Designing a minibinder against an excisionase-family DNA-binding protein

A tyrosine projected from one helix of the target, and two helices of a 76-residue minibinder gathered around its ring. The target was a DNA binding domain-containing protein of the excisionase family, from Sphingomonadaceae. All structures and binding effects described here were computed, and none was measured.

Target sequence: MRKRQRKSSTVGNSDAAAIRPLCVTINEAADMLSLGRTSIYQLIAEGALVAIKIGTCTRVTTASLDQFTEQLASRQA

Starting binder: SSIEKKIKKVEKILEKLEKLVEELEKNGNPKAEQYKNFLEFAKEEVKENPEEIDELYRALKEVKKTLKRLLKKEKS

Here is the predicted structure of the unmutated complex.
Amino acid sequence: MRKRQRKSSTVGNSDAAAIRPLCVTINEAADMLSLGRTSIYQLIAEGALVAIKIGTCTRVTTASLDQFTEQLASRQA
Amino acid sequence: SSIEKKIKKVEKILEKLEKLVEELEKNGNPKAEQYKNFLEFAKEEVKENPEEIDELYRALKEVKKTLKRLLKKEKS
């Protein structure tokens, strides 16, 4: 995918307001959390992250990633 | 092949985990449902993404430790 935008007339199509993917790969989830893939499977097992199947492909919902980090930030451990 | 041996290892641990989850469910622990759903997911993952099988197997071993710990706390 090219980095260049074909159009610049759309306000809010920048990074600050861009629509995020609805789901990401296991690898992408691991990268986003700075964890290993084994940890992502553990979090799925614990119900902290939500995995879905799209065909044979496994994806983690970004809604669950957001909820997980939000809950961790609020715990004050 | 090597992958076939890994699949059999995962299937074997899944059988053990199913028994542990059944015990947790009988104890009324609300976490039993989430682990049951994960075991169904893991069965499909072994079939569909065998290239991730080492990571999955390591996660399943950690899940086994967690389930045994939860069951030990329920035995009091």

That tyrosine was target Y41. Each mutant was made from, and compared with, the best design so far, called the reference.

F38->I changed a ring on binder helix 2 that rested on target I44 and A45. Predicted binding strength was far lower than for the reference. No reliable pose emerged, but a short, branched side chain may have been unable to cover this patch.

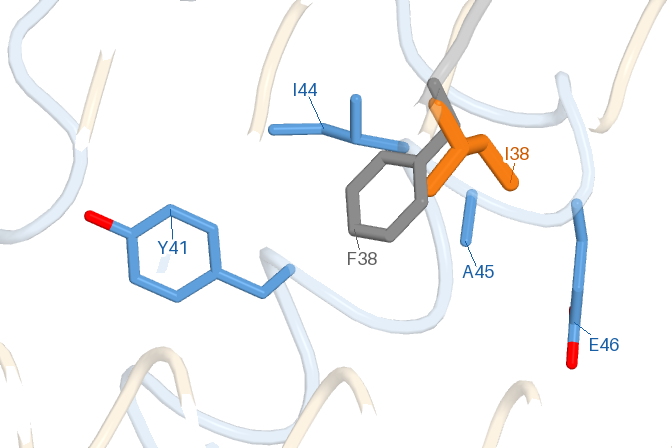
F38->I laid onto the earlier pose, with the old side chain gray, the new one orange, and target Y41, I44, A45 and E46 blue. Throughout, dashed lines are the polar contacts of just the one model drawn; the text counts only contacts that most of the models share.

L56->W/A59->V enlarged two residues of binder helix 3, both touching target Y41. The pair yielded a looser binder in the prediction. Both kept that contact and V59 added target T38, but binder E45 lost its hold on the tyrosine, suggesting crowding.

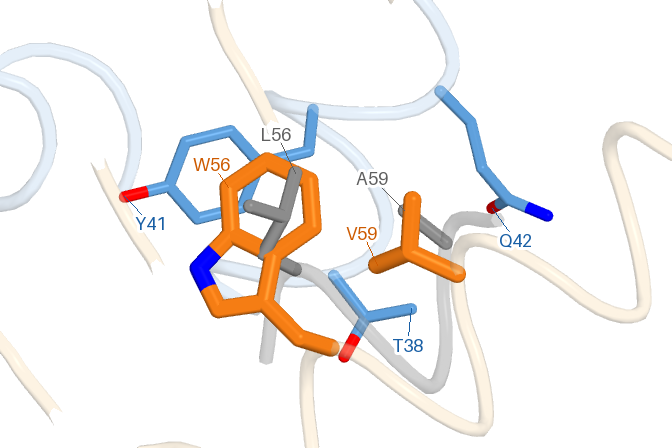
L56->W/A59->V beside target T38, Y41 and Q42.

Q34->R replaced a binder helix 2 glutamine hydrogen-bonded to the backbone of target E46. Modelled in complex, the mutant seemed no different as a binder. Arginine kept the bond and reached target G47, apparently adding little.

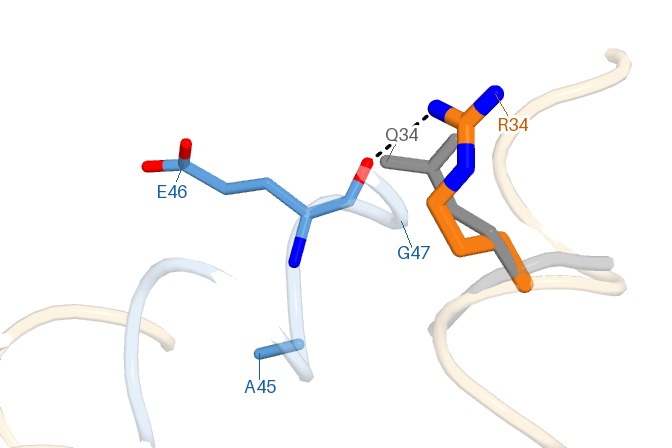
Q34->R beside target A45, E46 and G47.

E48->D shortened a binder helix 2 acid that formed a salt bridge with target K53 and lay against target T56. It produced tighter predicted binding and became the reference. The contacts were unchanged and do not explain the gain, though a shorter side chain may lose less freedom on binding.

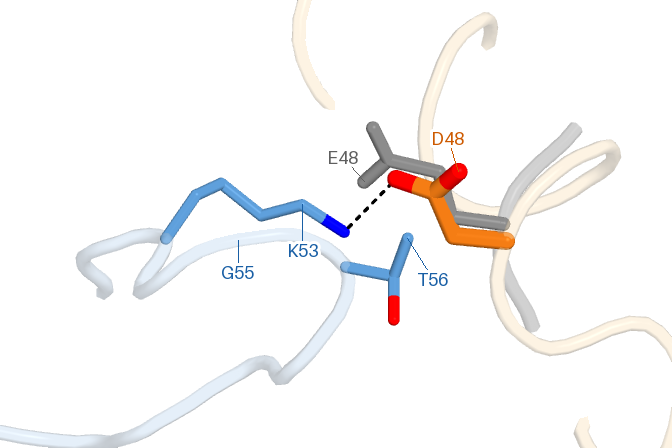
E48->D beside target K53, G55 and T56.

G28->E/E62->A altered a binder loop glycine with no lasting target contact and a helix 3 glutamate touching target Q42. Predicted binding strength seemed level with the reference. Binder E28 stayed free and A62 still met the glutamine, so the acid at 62 looked dispensable.

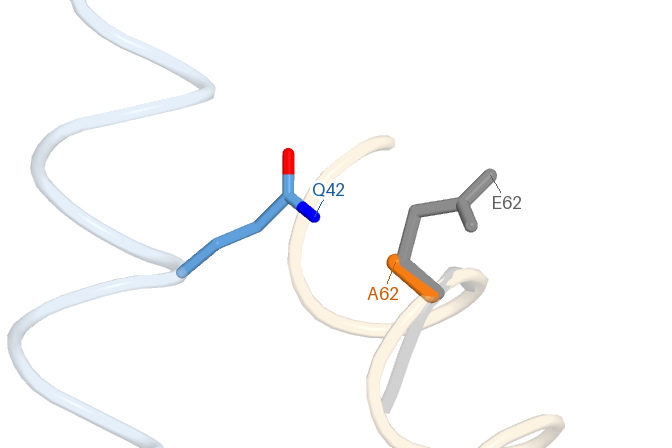
E62->A beside target Q42.

E62->F replaced that same neighbour of target Q42 with a ring. It yielded a binder computed to be about equivalent to the reference. Phenylalanine kept the contact, suggesting a position indifferent to size.

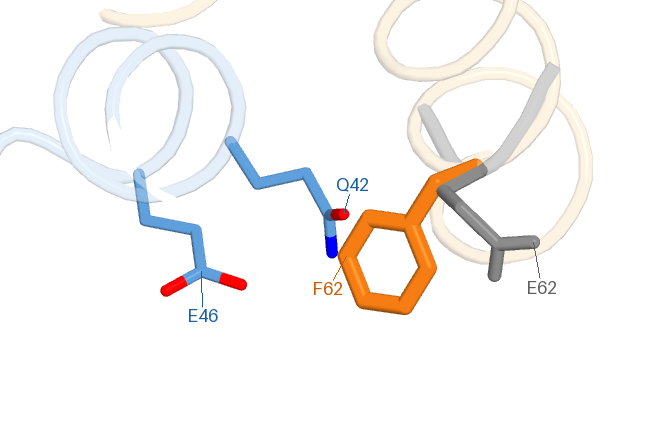
E62->F beside target Q42 and E46.

F38->Y/L56->F changed the binder ring on target I44 and A45 and the leucine on target Y41. The modelled mutant was seemingly a weaker binder. Both positions kept their partners, while binder E55 moved from target Y41 to T38. The added hydroxyl, the bulkier residue at 56, or both could have been responsible.

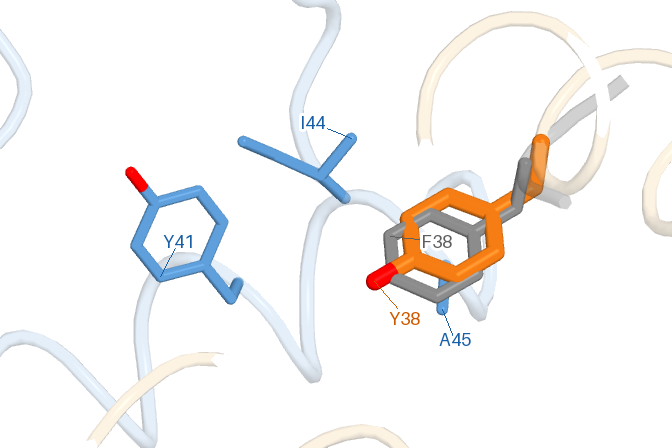
F38->Y beside target Y41, I44 and A45.

E55->D shortened a binder helix 3 acid that paired with target R37 and touched target Y41. It left predicted binding essentially unaltered. Aspartate added a hydrogen bond to target T38 without evident benefit and kept the salt bridge, so either acid appeared adequate.

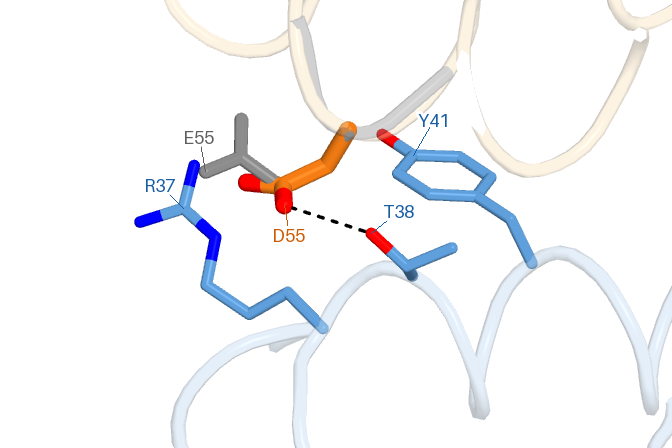
E55->D beside target R37, T38 and Y41.

N49->G removed a binder loop side chain that hydrogen-bonded to target T58 and the backbone of target T56. Predicted binding strength fell far below the reference. Glycine made no stable contact, and binder E52 slipped off target Y41. Lost bonds and a more flexible loop probably both contributed.

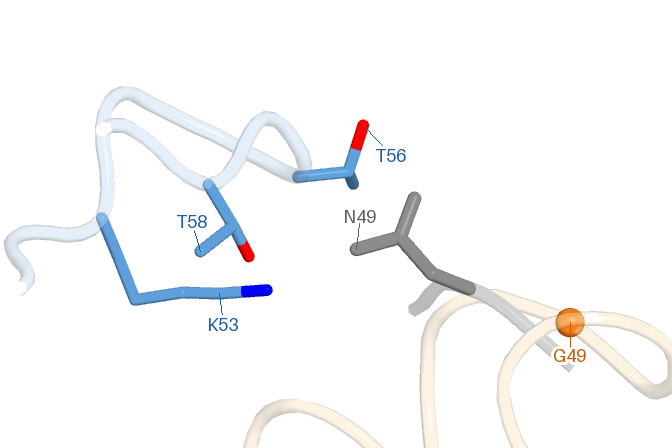
N49->G beside target K53, T56 and T58.

F38->I/E44->D changed the binder ring over target I44 and A45, along with a helix 2 acid that only grazed target K53. It yielded a far looser predicted binder. No dependable pose was found, and the earlier result suggested that F38->I was enough to explain the loss.

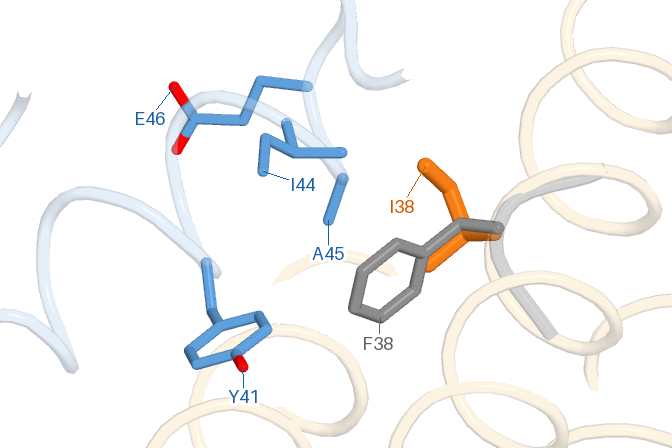
F38->I laid onto the earlier pose, near target Y41, I44, A45 and E46.

Q34->R returned, now alongside binder D48, again replacing the glutamine bonded to the backbone of target E46. The mutant was modelled as binding much like the reference. The bond survived and target G47 was added, again to no apparent advantage.

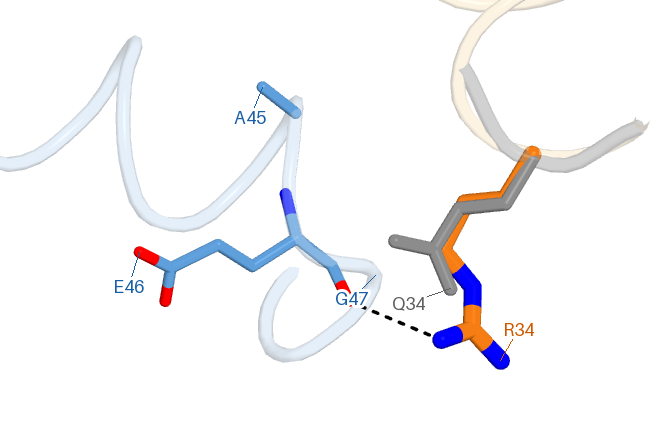
Q34->R near target A45, E46 and G47.

F41->L replaced a binder helix 2 ring nestled among target Y41, I44, A51, K53 and T58. It produced little change in predicted binding. Leucine retained only target K53, and binder N49 lost its bond to target T58. Binder F38 newly reached target Y41, perhaps compensating, but the contacts explain this tolerance poorly.

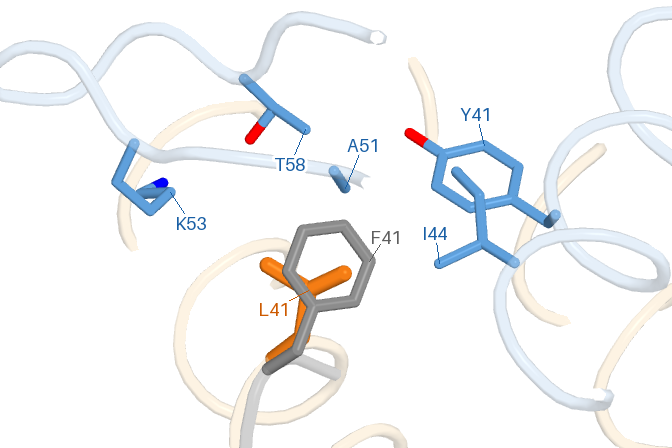
F41->L among target Y41, I44, A51, K53 and T58.

F41->Q put an amide in place of the same ring, between the target's helix and strands. Predicted binding strength was lower than for the reference. Glutamine merely brushed target I44 and A51, and binder E45 no longer packed against target T58. Since leucine was tolerated, the position probably needed nonpolar character more than aromaticity.

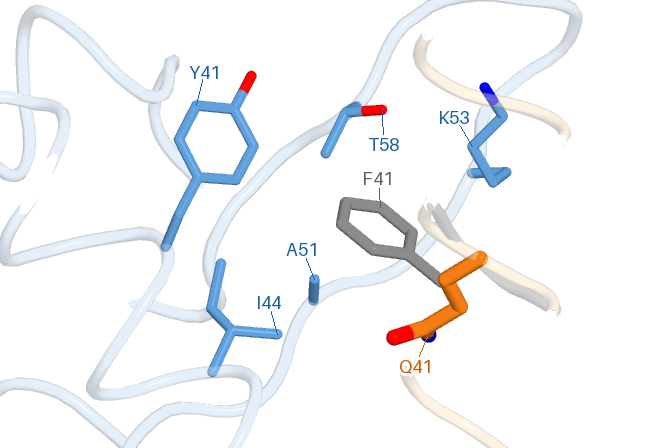
F41->Q among target Y41, I44, A51, K53 and T58.

F38->V/N49->S shrank both the binder ring on target I44 and A45 and the asparagine bonded to target T56 and T58. The pair yielded a much looser binder by prediction. Without a trustworthy pose the loss could not be apportioned, though each position had been sensitive alone.

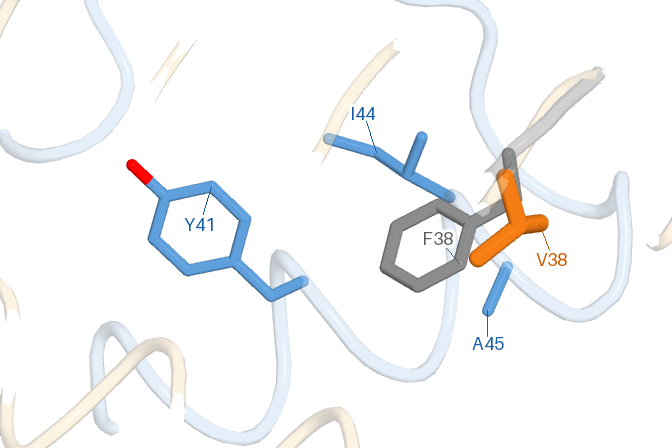
F38->V laid onto the earlier pose, near target Y41, I44 and A45.

L56->R introduced a charge where the binder's leucine lay on target Y41. Modelled in complex, it seemed a far weaker binder. Arginine touched target T38 and Y41, but the pose shifted and binder F41 left target A51 and K53. The long, charged side chain probably could not fit the original arrangement.

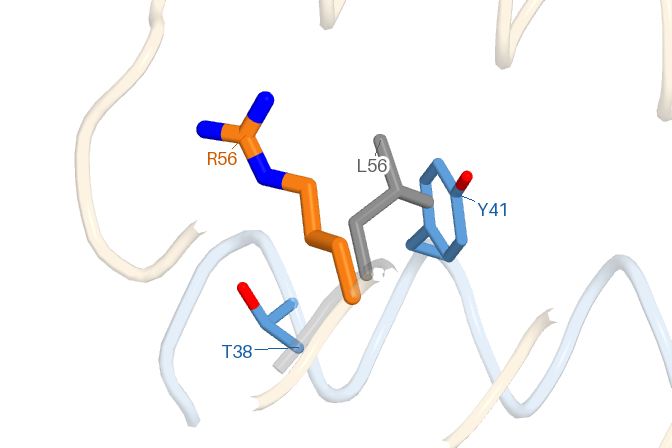
L56->R near target T38 and Y41, with the old binder laid onto the new pose.

E45->I/E52->D changed two binder acids. E45, on helix 2, bonded to target Y41, T58 and K53, while E52, in the loop, paired with target R37 and touched the tyrosine. The result was weaker predicted binding. Isoleucine kept the packing without the polar bonds, D52 kept its salt bridge and hydrogen-bonded to target Y41, and binder N49 lost its bond to target T56. The lost polar bonds were a plausible cause, though neither substitution was tested alone.

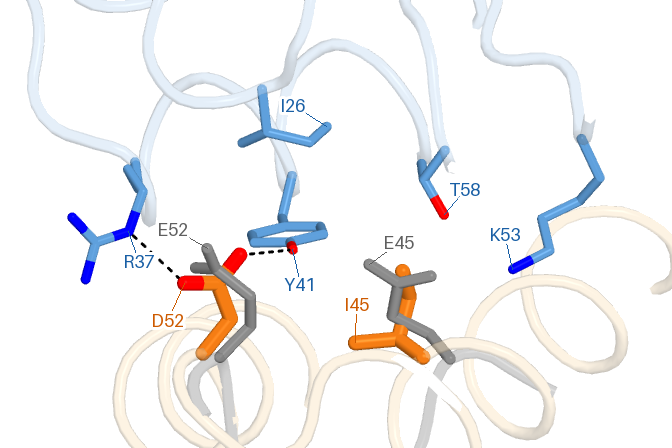
E45->I/E52->D among target I26, R37, Y41, K53 and T58.

E52->M/E62->F replaced the binder loop acid on target R37 and Y41 and the acid on target Q42. Predicted binding strength was higher, and this mutant became the reference. Methionine gave up the salt bridge but lay against target I26, R37 and Y41, while F62 stayed on target Q42. Because E62->F alone had been neutral, methionine's nonpolar packing was the likely source of the gain.

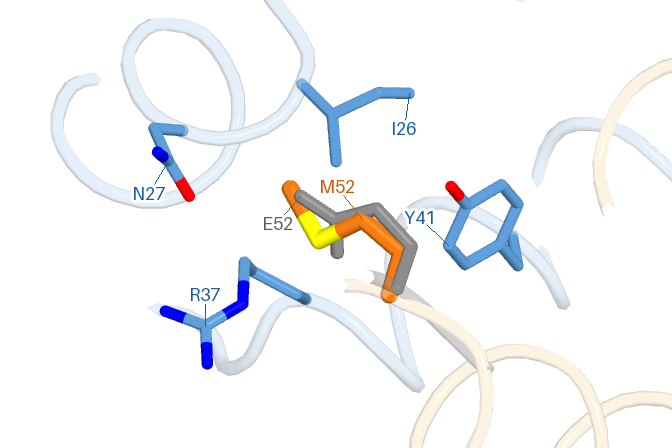
E52->M beside target I26, N27, R37 and Y41.

E25->K/D54->E altered residues on binder helices 1 and 3, neither in regular contact with the target. It yielded a binder predicted to roughly match the reference. The new side chains also stayed out of the interface, which probably explained the result.

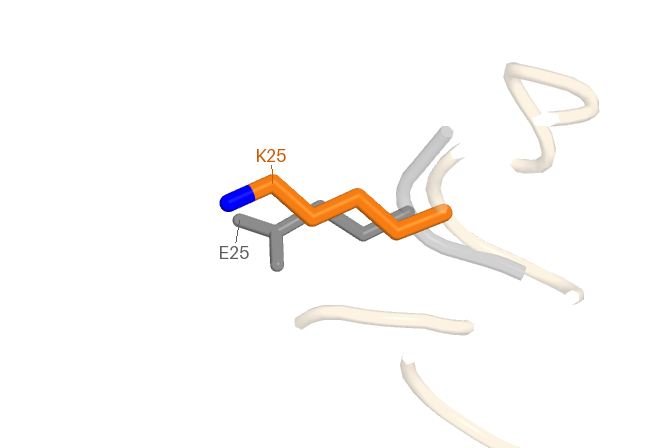
E25->K, with no target residue near enough to draw.

F38->T/D48->E replaced the binder ring on target I44 and A45 and restored the longer acid beside target K53 and T56. The modelled mutant appeared a far weaker binder. The threonine hydrogen-bonded to the backbone of target A45 but missed I44, and binder Y35 lost target A45. Binder E48 kept its partners. Earlier mutants suggested that both substitutions cost something, the lost ring probably more.

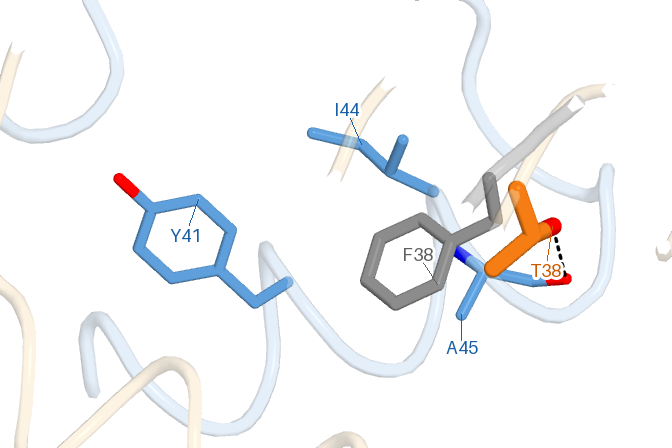
F38->T beside target Y41, I44 and A45.

The best design overall carried E48->D/E52->M/E62->F. It was predicted to bind far better than the start, with a confidently modelled interface.

Final binder: SSIEKKIKKVEKILEKLEKLVEELEKNGNPKAEQYKNFLEFAKEEVKDNPEMIDELYRALKFVKKTLKRLLKKEKS

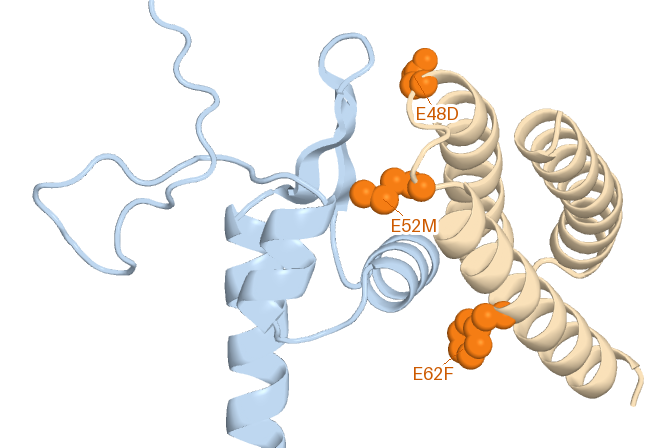
The final complex, with the target pale blue, the binder pale orange, and side chains that differ from the start as orange spheres.

The predictions favored a binder that enclosed target Y41 without crowding it. That meant leucine at binder 56, alanine at 59, and methionine at 52 reaching toward target I26. They favored phenylalanine at binder 38 over target I44 and A45, and a nonpolar residue, phenylalanine or leucine, at binder 41. Facing target K53, T56 and T58, they preferred a polar set: binder E45, N49 and the shorter acid D48.

Binder positions 34, 55 and 62 tolerated the substitutions tried, as did those outside the interface. The predictions argued against small or branched residues at binder 38, glycine at 49, glutamine at 41 and arginine at 56. Less certainly, because these came only in pairs, they also argued against extra bulk around the target's tyrosine and against removing the acid at binder 45.